How does an antibody grip a surface that mixes small nonpolar side chains, aromatic rings and charges? The site on this HxsD-like protein from unclassified Butyrivibrio is made largely of helices and loops, and an antibody Fv has to cover its greasy patches while giving any polar group it buries a partner.

Target: MNNSVALTKKFYDKSSILAAIAAYKGFANIKMDENHEYYICTVVSSKPDPQLVLKEFSNYVLGLMNL

Starting Fv: VH: QVQLVQSGAEVKKPGASVKVSCKASGYTVTYSTIHWVRQAPGQRLEWMGDINFHVNYAGYNQKFKGRVTITRDTSASTAYMELSSLRSEDTAVYYCARDLNFKSDSWGQGTLVTVSS VL: DIVMTQSPLSLPVTPGEPASISCRSRQSLDSEVSLNLLAWYLQKPGQSPQLLIYKVSDRASGVPDRFSGSGSGTDFTLKISRVEAEDVGVYYCFQLSDTLSTFGGGTKLEIK

Folding the sequences together gives this model.
């Protein structure tokens, strides 16, 4: 089951990812791990389908960054 | 510029309900969370719950979960907190606070709710 | 709920001296679905709370350098390097790491 998305550190900032994780808490619980190139965001639990959540979550992060 | 304006003070009888509004202005509300916090006279701050305008999922302090409903209307840039089955110990100032990027740096003016017979 | 315990409950300080306020969580704020998201507020007499520190150590806009935050996991500290008369009020820690957020019990700072 692929409940993860990799967000390149070249484009995504950590602060916006953390803010999105907090905004989704309870609706979807998402953890963030990282390696030298990516932030790896994994749905631990969610009310809707994890794949749908990850798409909306990624868009939320981008929306936050463009403020 | 950023303002949170709350509805006016309320006097209620035990068993009634109260709904407090919090209208945000001066920023785009989509990616922000509104926290509801109360403070009884001489007491500490107490978190009641929150809601994010985009996600539209309310979180609640379990102490209030059966009595509190938190909602929002994005088109009106307004969040609401409704507390039901009021008791005298619910007498408090109720605050809303905006959280954007973990900064809860804008607070409403507070709404005094007095519950008395 | 993650219980947050502050100490001391009351903190009398001589102007110009340092002050330190502790906030301890019953559970680690650093978990697989959460992070060390801890804030400090000051509520001056008769006012709404004001944000001092967020994300453990980041100062909010307009907050003087004499305020600093530190800690991780279960133990967090707010330090005031040199207390001024305007610092009087009740200090609260607030965790946003868990699904349910919680305040500490407060620390009343007063000038002696």
């Amino acid at each position: 089951m692929n409940n993860s998305v990799a967000l390149t550190k070249k484009f995504y900032d950590k602060s916006s990812i953390l803010a999105a994780i907090a905004a989704y808490k309870g609706f979807a619980n998402i953890k963030m791990d990282e390696n030298h190139e990516y932030y790896i965001c994994t749905v631990v639990s969610s009310k809707p389908d994890p794949q749908l959540v990850l798409k909306e979550f990624s868009n939320y992060v981008l929306g936050l960054m463009n403020l | 510029q950023v303002q949170l304006v709350q509805s006016g003070a309320e006097v209620k009888k035990p068993g009634a309900s109260v709904k407090v509004s919090c209208k945000a202005s001066g920023y785009t509300v989509t990616y922000s969370t509104i926290h509801w916090v109360r403070q009884a006279p001489g007491q500490r701050l107490e978190w009641m719950g929150d809601i994010n305008f985009h996600v539209n999922y309310a979180g609640y302090n379990q102490k209030f979960k059966g009595r509190v409903t938190i909602t929002r209307d994005t088109s009106a840039s307004t969040a609401y907190m409704e507390l039901s089955s009021l008791r005298s110990e619910d007498t408090a100032v109720y605050y809303c606070a905006r959280d954007l990027n973990f900064k809860s740096d804008s607070w409403g003016q507070g709404t005094l709710v007095t519950v008395s017979s | 709920d993650i219980v947050m315990t502050q100490s001391p409950l009351s903190l009398p300080v001589t102007p110009g001296e340092p002050a330190s306020i502790s906030c301890r969580s019953r559970q680690s704020l650093d978990s697989e679905v959460s992070l060390n998201l801890l804030a400090w507020y000051l509520q001056k007499p008769g006012q709404s709370p004001q944000l001092l520190i967020y994300k453990v150590s980041d100062r909010a806009s307009g907050v003087p350098d004499r305020f600093s935050g530190s800690g991780s996991g279960t133990d967090f500290t707010l330090k005031i390097s040199r207390v001024e008369a305007e610092d009087v009020g009740v200090y609260y820690c607030f965790q946003l790491s868990d699904t349910l957020s919680t305040f500490g019990g407060g620390t009343k700072l007063e000038i002696k």

Numbering runs sequentially along each chain, without a standard antibody scheme. All structures and binding outcomes here are computed, and none has been measured. Each variant is built on the incumbent, the best design so far, and compared with it.

What happens with heavy-chain N52F in CDR-H2 and light-chain L38F in CDR-L1? The variant outperforms the start in silico, and both replacements stay. The asparagine hydrogen-bonds to target Y60, whereas the phenylalanine lies against target A23, Y24 and Y60, a patch suited to a nonpolar ring. Light-chain position 38 has no lasting contact either way, though an indirect contribution is possible. Light-chain E32 also gains a salt bridge to target K14.

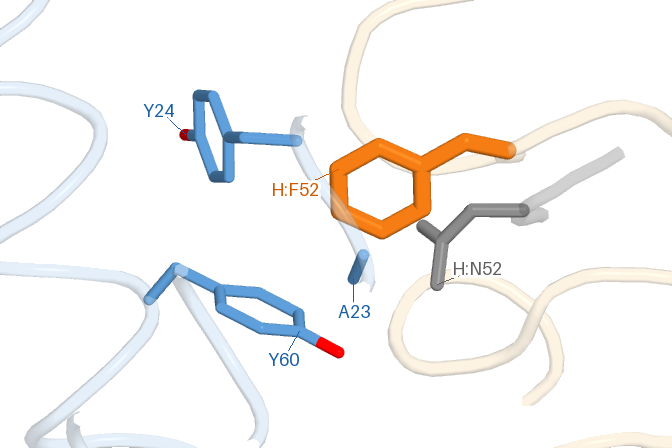
Heavy-chain N52F beside target A23, Y24 and Y60, with the old side chain gray, the new one orange and target residues blue. These views use one predicted model apiece and draw its polar contacts as dashes; only those that persist from model to model count as bonds in the text.

How do heavy-chain H54P and V55I, both in CDR-H2, fare? This is expected to be a much weaker binder. Proline keeps contact with target Y60 but loses histidine's hydrogen bond to Y24, while isoleucine trades target Y24 for L52 and E56. Heavy-chain Y31 also loses its backbone hydrogen bond to target Y60. A stiffer, bulkier loop may be shifting the fit.

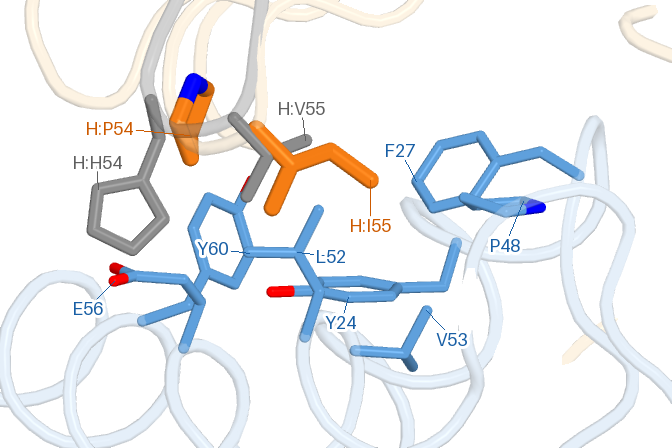
Heavy-chain V55I and H54P with target Y24, F27, E56 and Y60, the old binder overlaid on the new pose.

What about heavy-chain H54R with N101K in CDR-H3? In silico the pair outperforms the incumbent and is carried forward. Arginine gives up target Y24 but stays against Y60 and reaches E56 for a salt bridge. Lysine rests on target L64, which asparagine only grazes, presumably using its long hydrocarbon stem. Either could account for the gain.

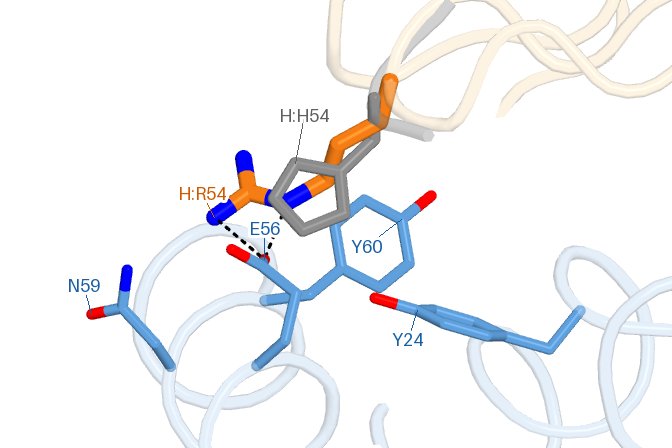
Heavy-chain H54R among target Y24, E56, N59 and Y60.

What follows from heavy-chain F102T in CDR-H3 and light-chain S97D in CDR-L3? The variant underperforms badly in silico. The phenylalanine covers target L18 and A19, and the small, polar threonine holds no lasting contact. Aspartate loses serine's faint touch on target K25, despite its opposite charge. Removing the ring from that nonpolar patch is the likelier cost.

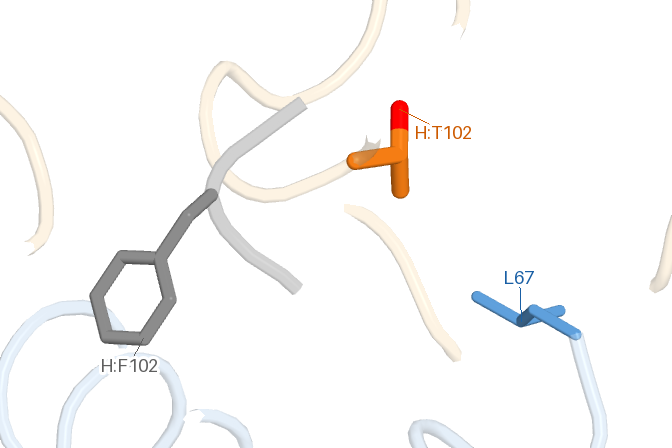
Heavy-chain F102T with target L67, the old binder overlaid on the new pose.

Do heavy-chain Y31K in CDR-H1 and Y57H in CDR-H2 change the prediction? The variant performs about as well as the incumbent, which stays. Lysine retains the backbone hydrogen bond to target Y60 and adds one to the backbone of G63, but no longer covers Y60 or L64. Histidine still lies on target G26 and F27, losing K47 and the hydrogen bond to G26. Gains and losses may cancel.

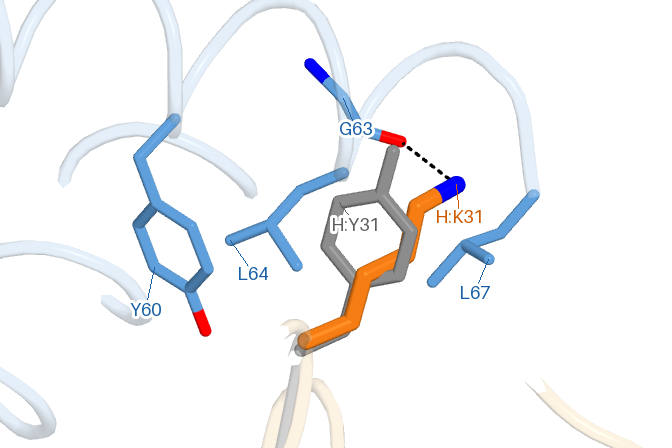
Heavy-chain Y31K near target Y60, G63, L64 and L67.

And heavy-chain Y31D with T33L, both in CDR-H1? Predicted binding is essentially unchanged, so neither is kept. Aspartate sheds tyrosine's packing on target Y60, G63, L64 and L67, leaving the backbone hydrogen bond to Y60. Leucine settles onto target A23, which threonine scarcely reaches. Either that compensates, or the ring matters less than its contacts suggest.

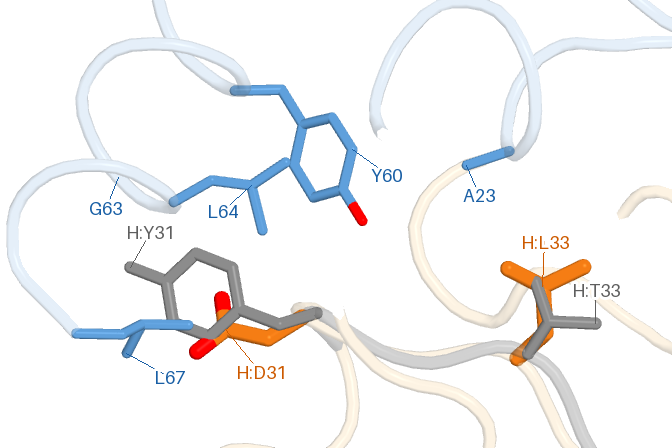
Heavy-chain Y31D and T33L with target A23, Y60, G63, L64 and L67.

What comes of heavy-chain Y57S with light-chain E32W in CDR-L1? A weaker binder is expected. Serine hydrogen-bonds to the backbone of target G26 and F27 but no longer packs against G26 or K47. Tryptophan lies on target I21, I30 and K31, abandoning glutamate's salt bridge to K14 and its contact with L18. The new nonpolar surface apparently fails to repay these losses.

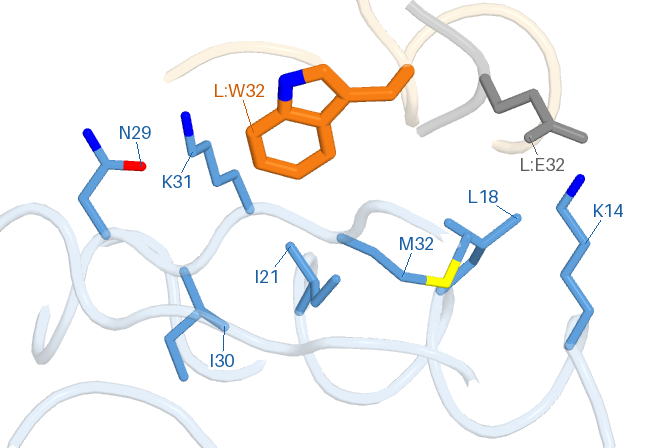
Light-chain E32W near target K14, L18, I21, I30 and K31.

How does heavy-chain D50K in CDR-H2 do alongside light-chain L96F in CDR-L3? The variant is about level in silico, and the incumbent stands. Lysine forfeits aspartate's salt bridge to target K25, and phenylalanine loses leucine's contact with the same residue. Heavy-chain F102 picks up target A22, but the contacts do not really explain why this charge reversal is tolerated.

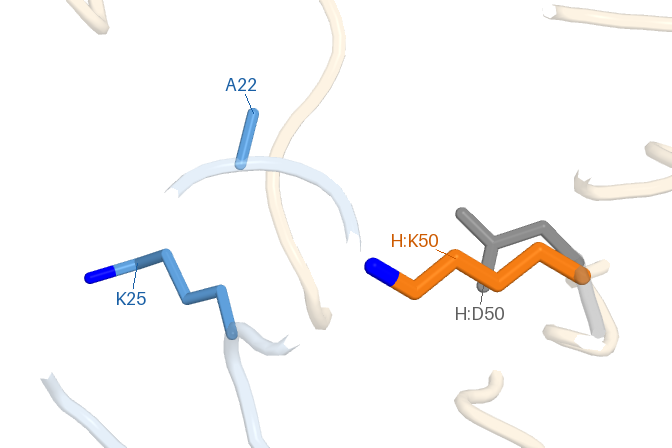
Heavy-chain D50K beside target A22 and K25.

What if heavy-chain Y57S is paired with light-chain L37S in CDR-L1? Expected binding hardly moves, and neither replacement is retained. Heavy-chain S57 again bonds to the backbone of target G26 and F27. Light-chain S37 lets go of target A22, which heavy-chain F102 now covers. Since Y57S is tolerated here, light-chain E32W becomes the likelier cause of the earlier decline.

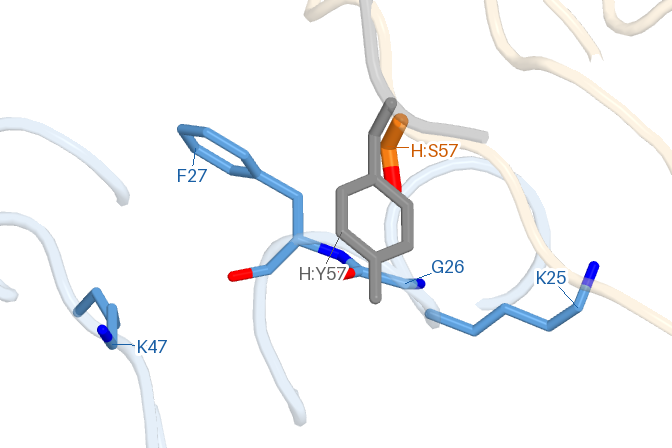
Heavy-chain Y57S with target K25, G26, F27 and K47.

Where do heavy-chain F52Y and light-chain E32L lead? The variant underperforms by a wide margin in silico. Its position on the target cannot be modelled reliably, so there are no new contacts to read. Tyrosine adds a hydroxyl to the ring that sits on target A23, Y24 and Y60, and leucine cannot form a salt bridge to target K14. Either might be responsible.

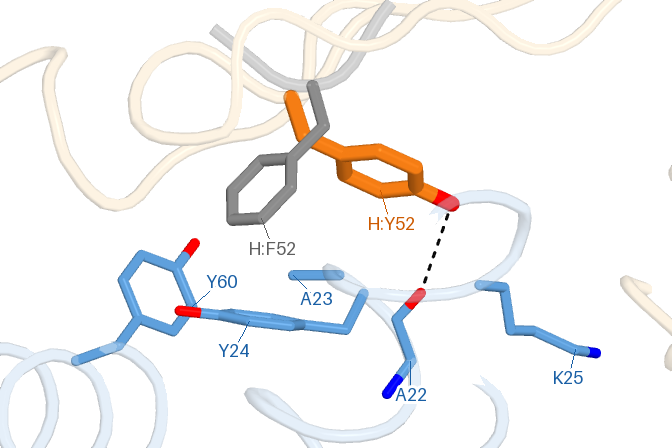
Heavy-chain F52Y with target A22, A23, Y24, K25 and Y60.

What is the effect of heavy-chain Y57R and F102I together? Binding is predicted to be far weaker. Arginine hydrogen-bonds to the backbone of target A23 and K25 but leaves F27 and K47. Isoleucine loses target L18 and merely brushes A19. As with threonine, a branched side chain fails to reproduce the ring's coverage, suggesting that greasiness alone is insufficient, although arginine may share the blame.

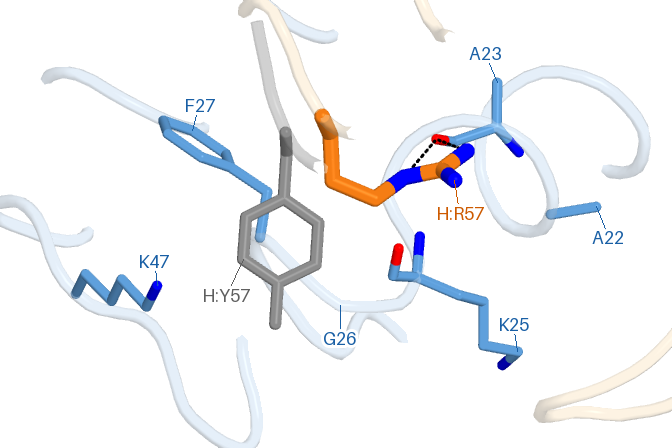
Heavy-chain Y57R near target A23, K25, G26, F27 and K47.

How do heavy-chain R54Y and light-chain L37V compare with the incumbent? The variant is expected to be a stronger binder and takes its place. Tyrosine exchanges the salt bridge to target E56 for a hydrogen bond to its backbone, and lies against both E56 and Y60. The shorter valine draws back from target A22, while light-chain K55 gains a hydrogen bond to target S15. A ring with a polar tip plausibly fits here, though its contribution is not isolated.

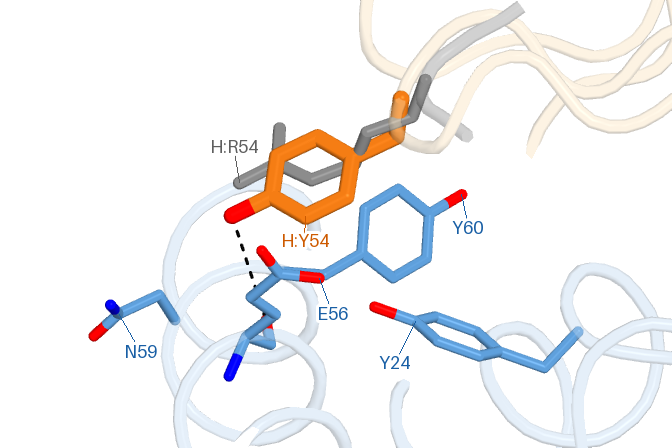
Heavy-chain R54Y among target Y24, E56, N59 and Y60.

What do heavy-chain Y31T and F52Y do? In silico they underperform severely. Threonine only skims target Y60 and G63, and the backbone hydrogen bond disappears. Heavy-chain Y52 leaves target A23 and Y60 for F27, keeping Y24, and heavy-chain Y54 also slips off target Y60. Both variants carrying F52Y fall far behind, which suggests that this patch accommodates the hydroxyl poorly.

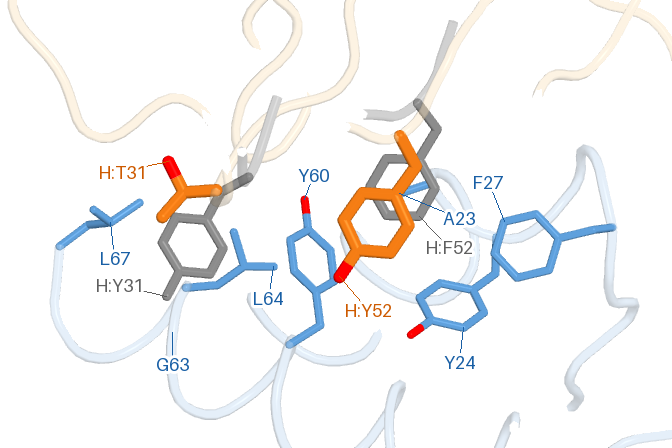
Heavy-chain F52Y and Y31T with target A23, Y24, F27, Y60 and G63.

What results from heavy-chain D50G with Y57R? A much weaker binder is expected. Glycine drops the salt bridge to target K25, although light-chain D98 forms one instead. Arginine leaves target G26 for P48 and a salt bridge to E56, and heavy-chain V55 loses target Y24 and F27. Because the earlier loss of heavy-chain D50 is tolerated, suspicion falls on arginine, or on glycine loosening the loop.

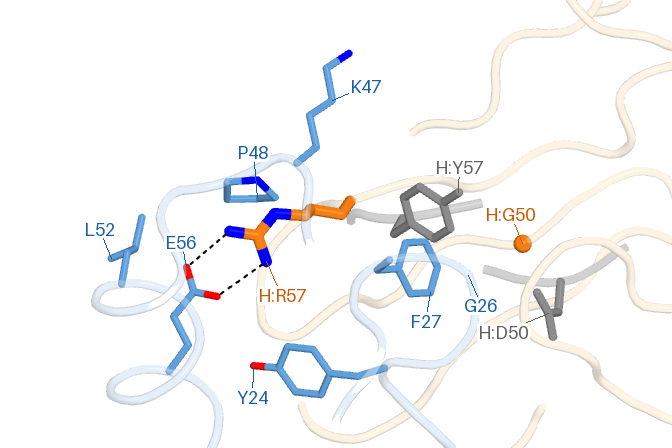
Heavy-chain Y57R and D50G with target G26, F27, K47, P48 and E56.

How does the design respond to heavy-chain F52A and Y54G? It underperforms the incumbent in silico. Alanine reaches only target A23, while glycine loses target E56 and hardly meets Y60. Heavy-chain V55 now leans on target Y60, but probably cannot stand in for the missing rings.

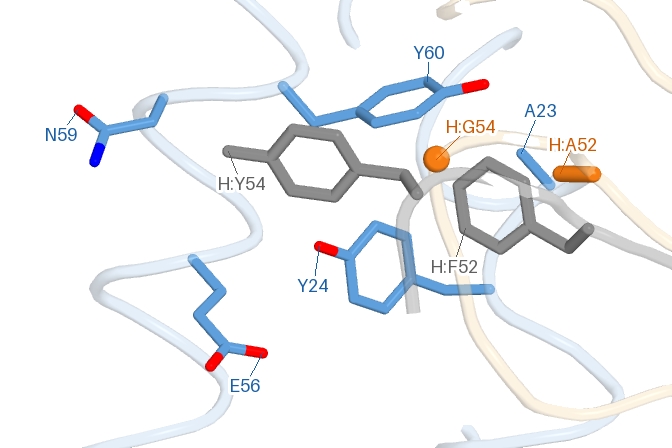
Heavy-chain F52A and Y54G with target A23, Y24, E56, N59 and Y60.

What about heavy-chain F52L with light-chain E32R? This variant is expected to be a weaker binder. Leucine meets the same target residues as phenylalanine, A23, Y24 and Y60, though without a flat aromatic face. Arginine forms a salt bridge to target E34 and a hydrogen bond to the backbone of M32, but sits near the positive K14, reversing glutamate's attraction and repulsion. The contacts do not settle which replacement costs more.

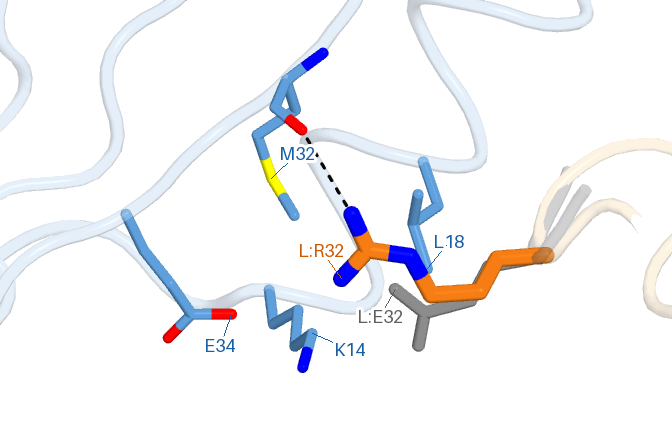
Light-chain E32R with target K14, L18, M32 and E34.

The best design overall carries heavy-chain N52F, H54Y (by way of arginine) and N101K, with light-chain L37V and L38F. It far outperforms the start in silico, and its interface is modelled with confidence.

Final Fv: VH: QVQLVQSGAEVKKPGASVKVSCKASGYTVTYSTIHWVRQAPGQRLEWMGDIFFYVNYAGYNQKFKGRVTITRDTSASTAYMELSSLRSEDTAVYYCARDLKFKSDSWGQGTLVTVSS VL: DIVMTQSPLSLPVTPGEPASISCRSRQSLDSEVSLNVFAWYLQKPGQSPQLLIYKVSDRASGVPDRFSGSGSGTDFTLKISRVEAEDVGVYYCFQLSDTLSTFGGGTKLEIK

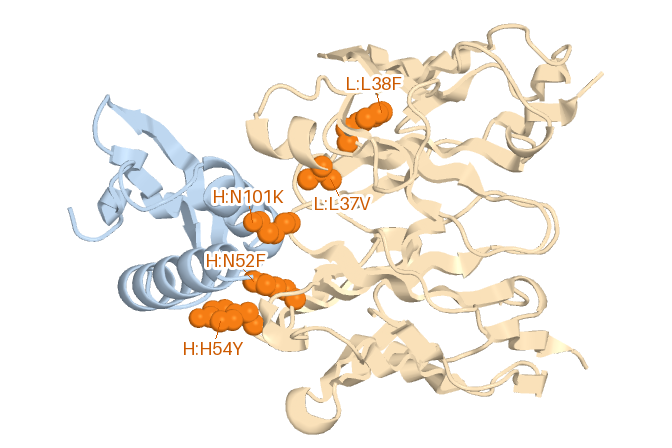
The final complex, with the target pale blue, the binder pale orange and side chains that differ from the start as orange spheres.

What does this target want from a binder? The predictions favor aromatic rings over its helical surface: heavy-chain F52 on target A23, Y24 and Y60, heavy-chain Y54 on target E56 and Y60, and heavy-chain F102 on target L18 and A19. Around them, they favor nonpolar heavy-chain V55 on target Y24 and F27, the long heavy-chain K101 on target L64, and acidic light-chain E32 facing target K14. Heavy-chain positions 31 and 57 accept several side chains, in variants that preserve the former's backbone hydrogen bond to target Y60 and the latter's contact with the G26–F27 loop.

The predictions disfavor tyrosine or smaller side chains at heavy-chain position 52, proline or glycine at 54, arginine at 57, threonine or isoleucine at 102, and removing the acid at light-chain position 32. Because replacements always come in pairs, each of these preferences is an inference, firmest where it recurs with different partners.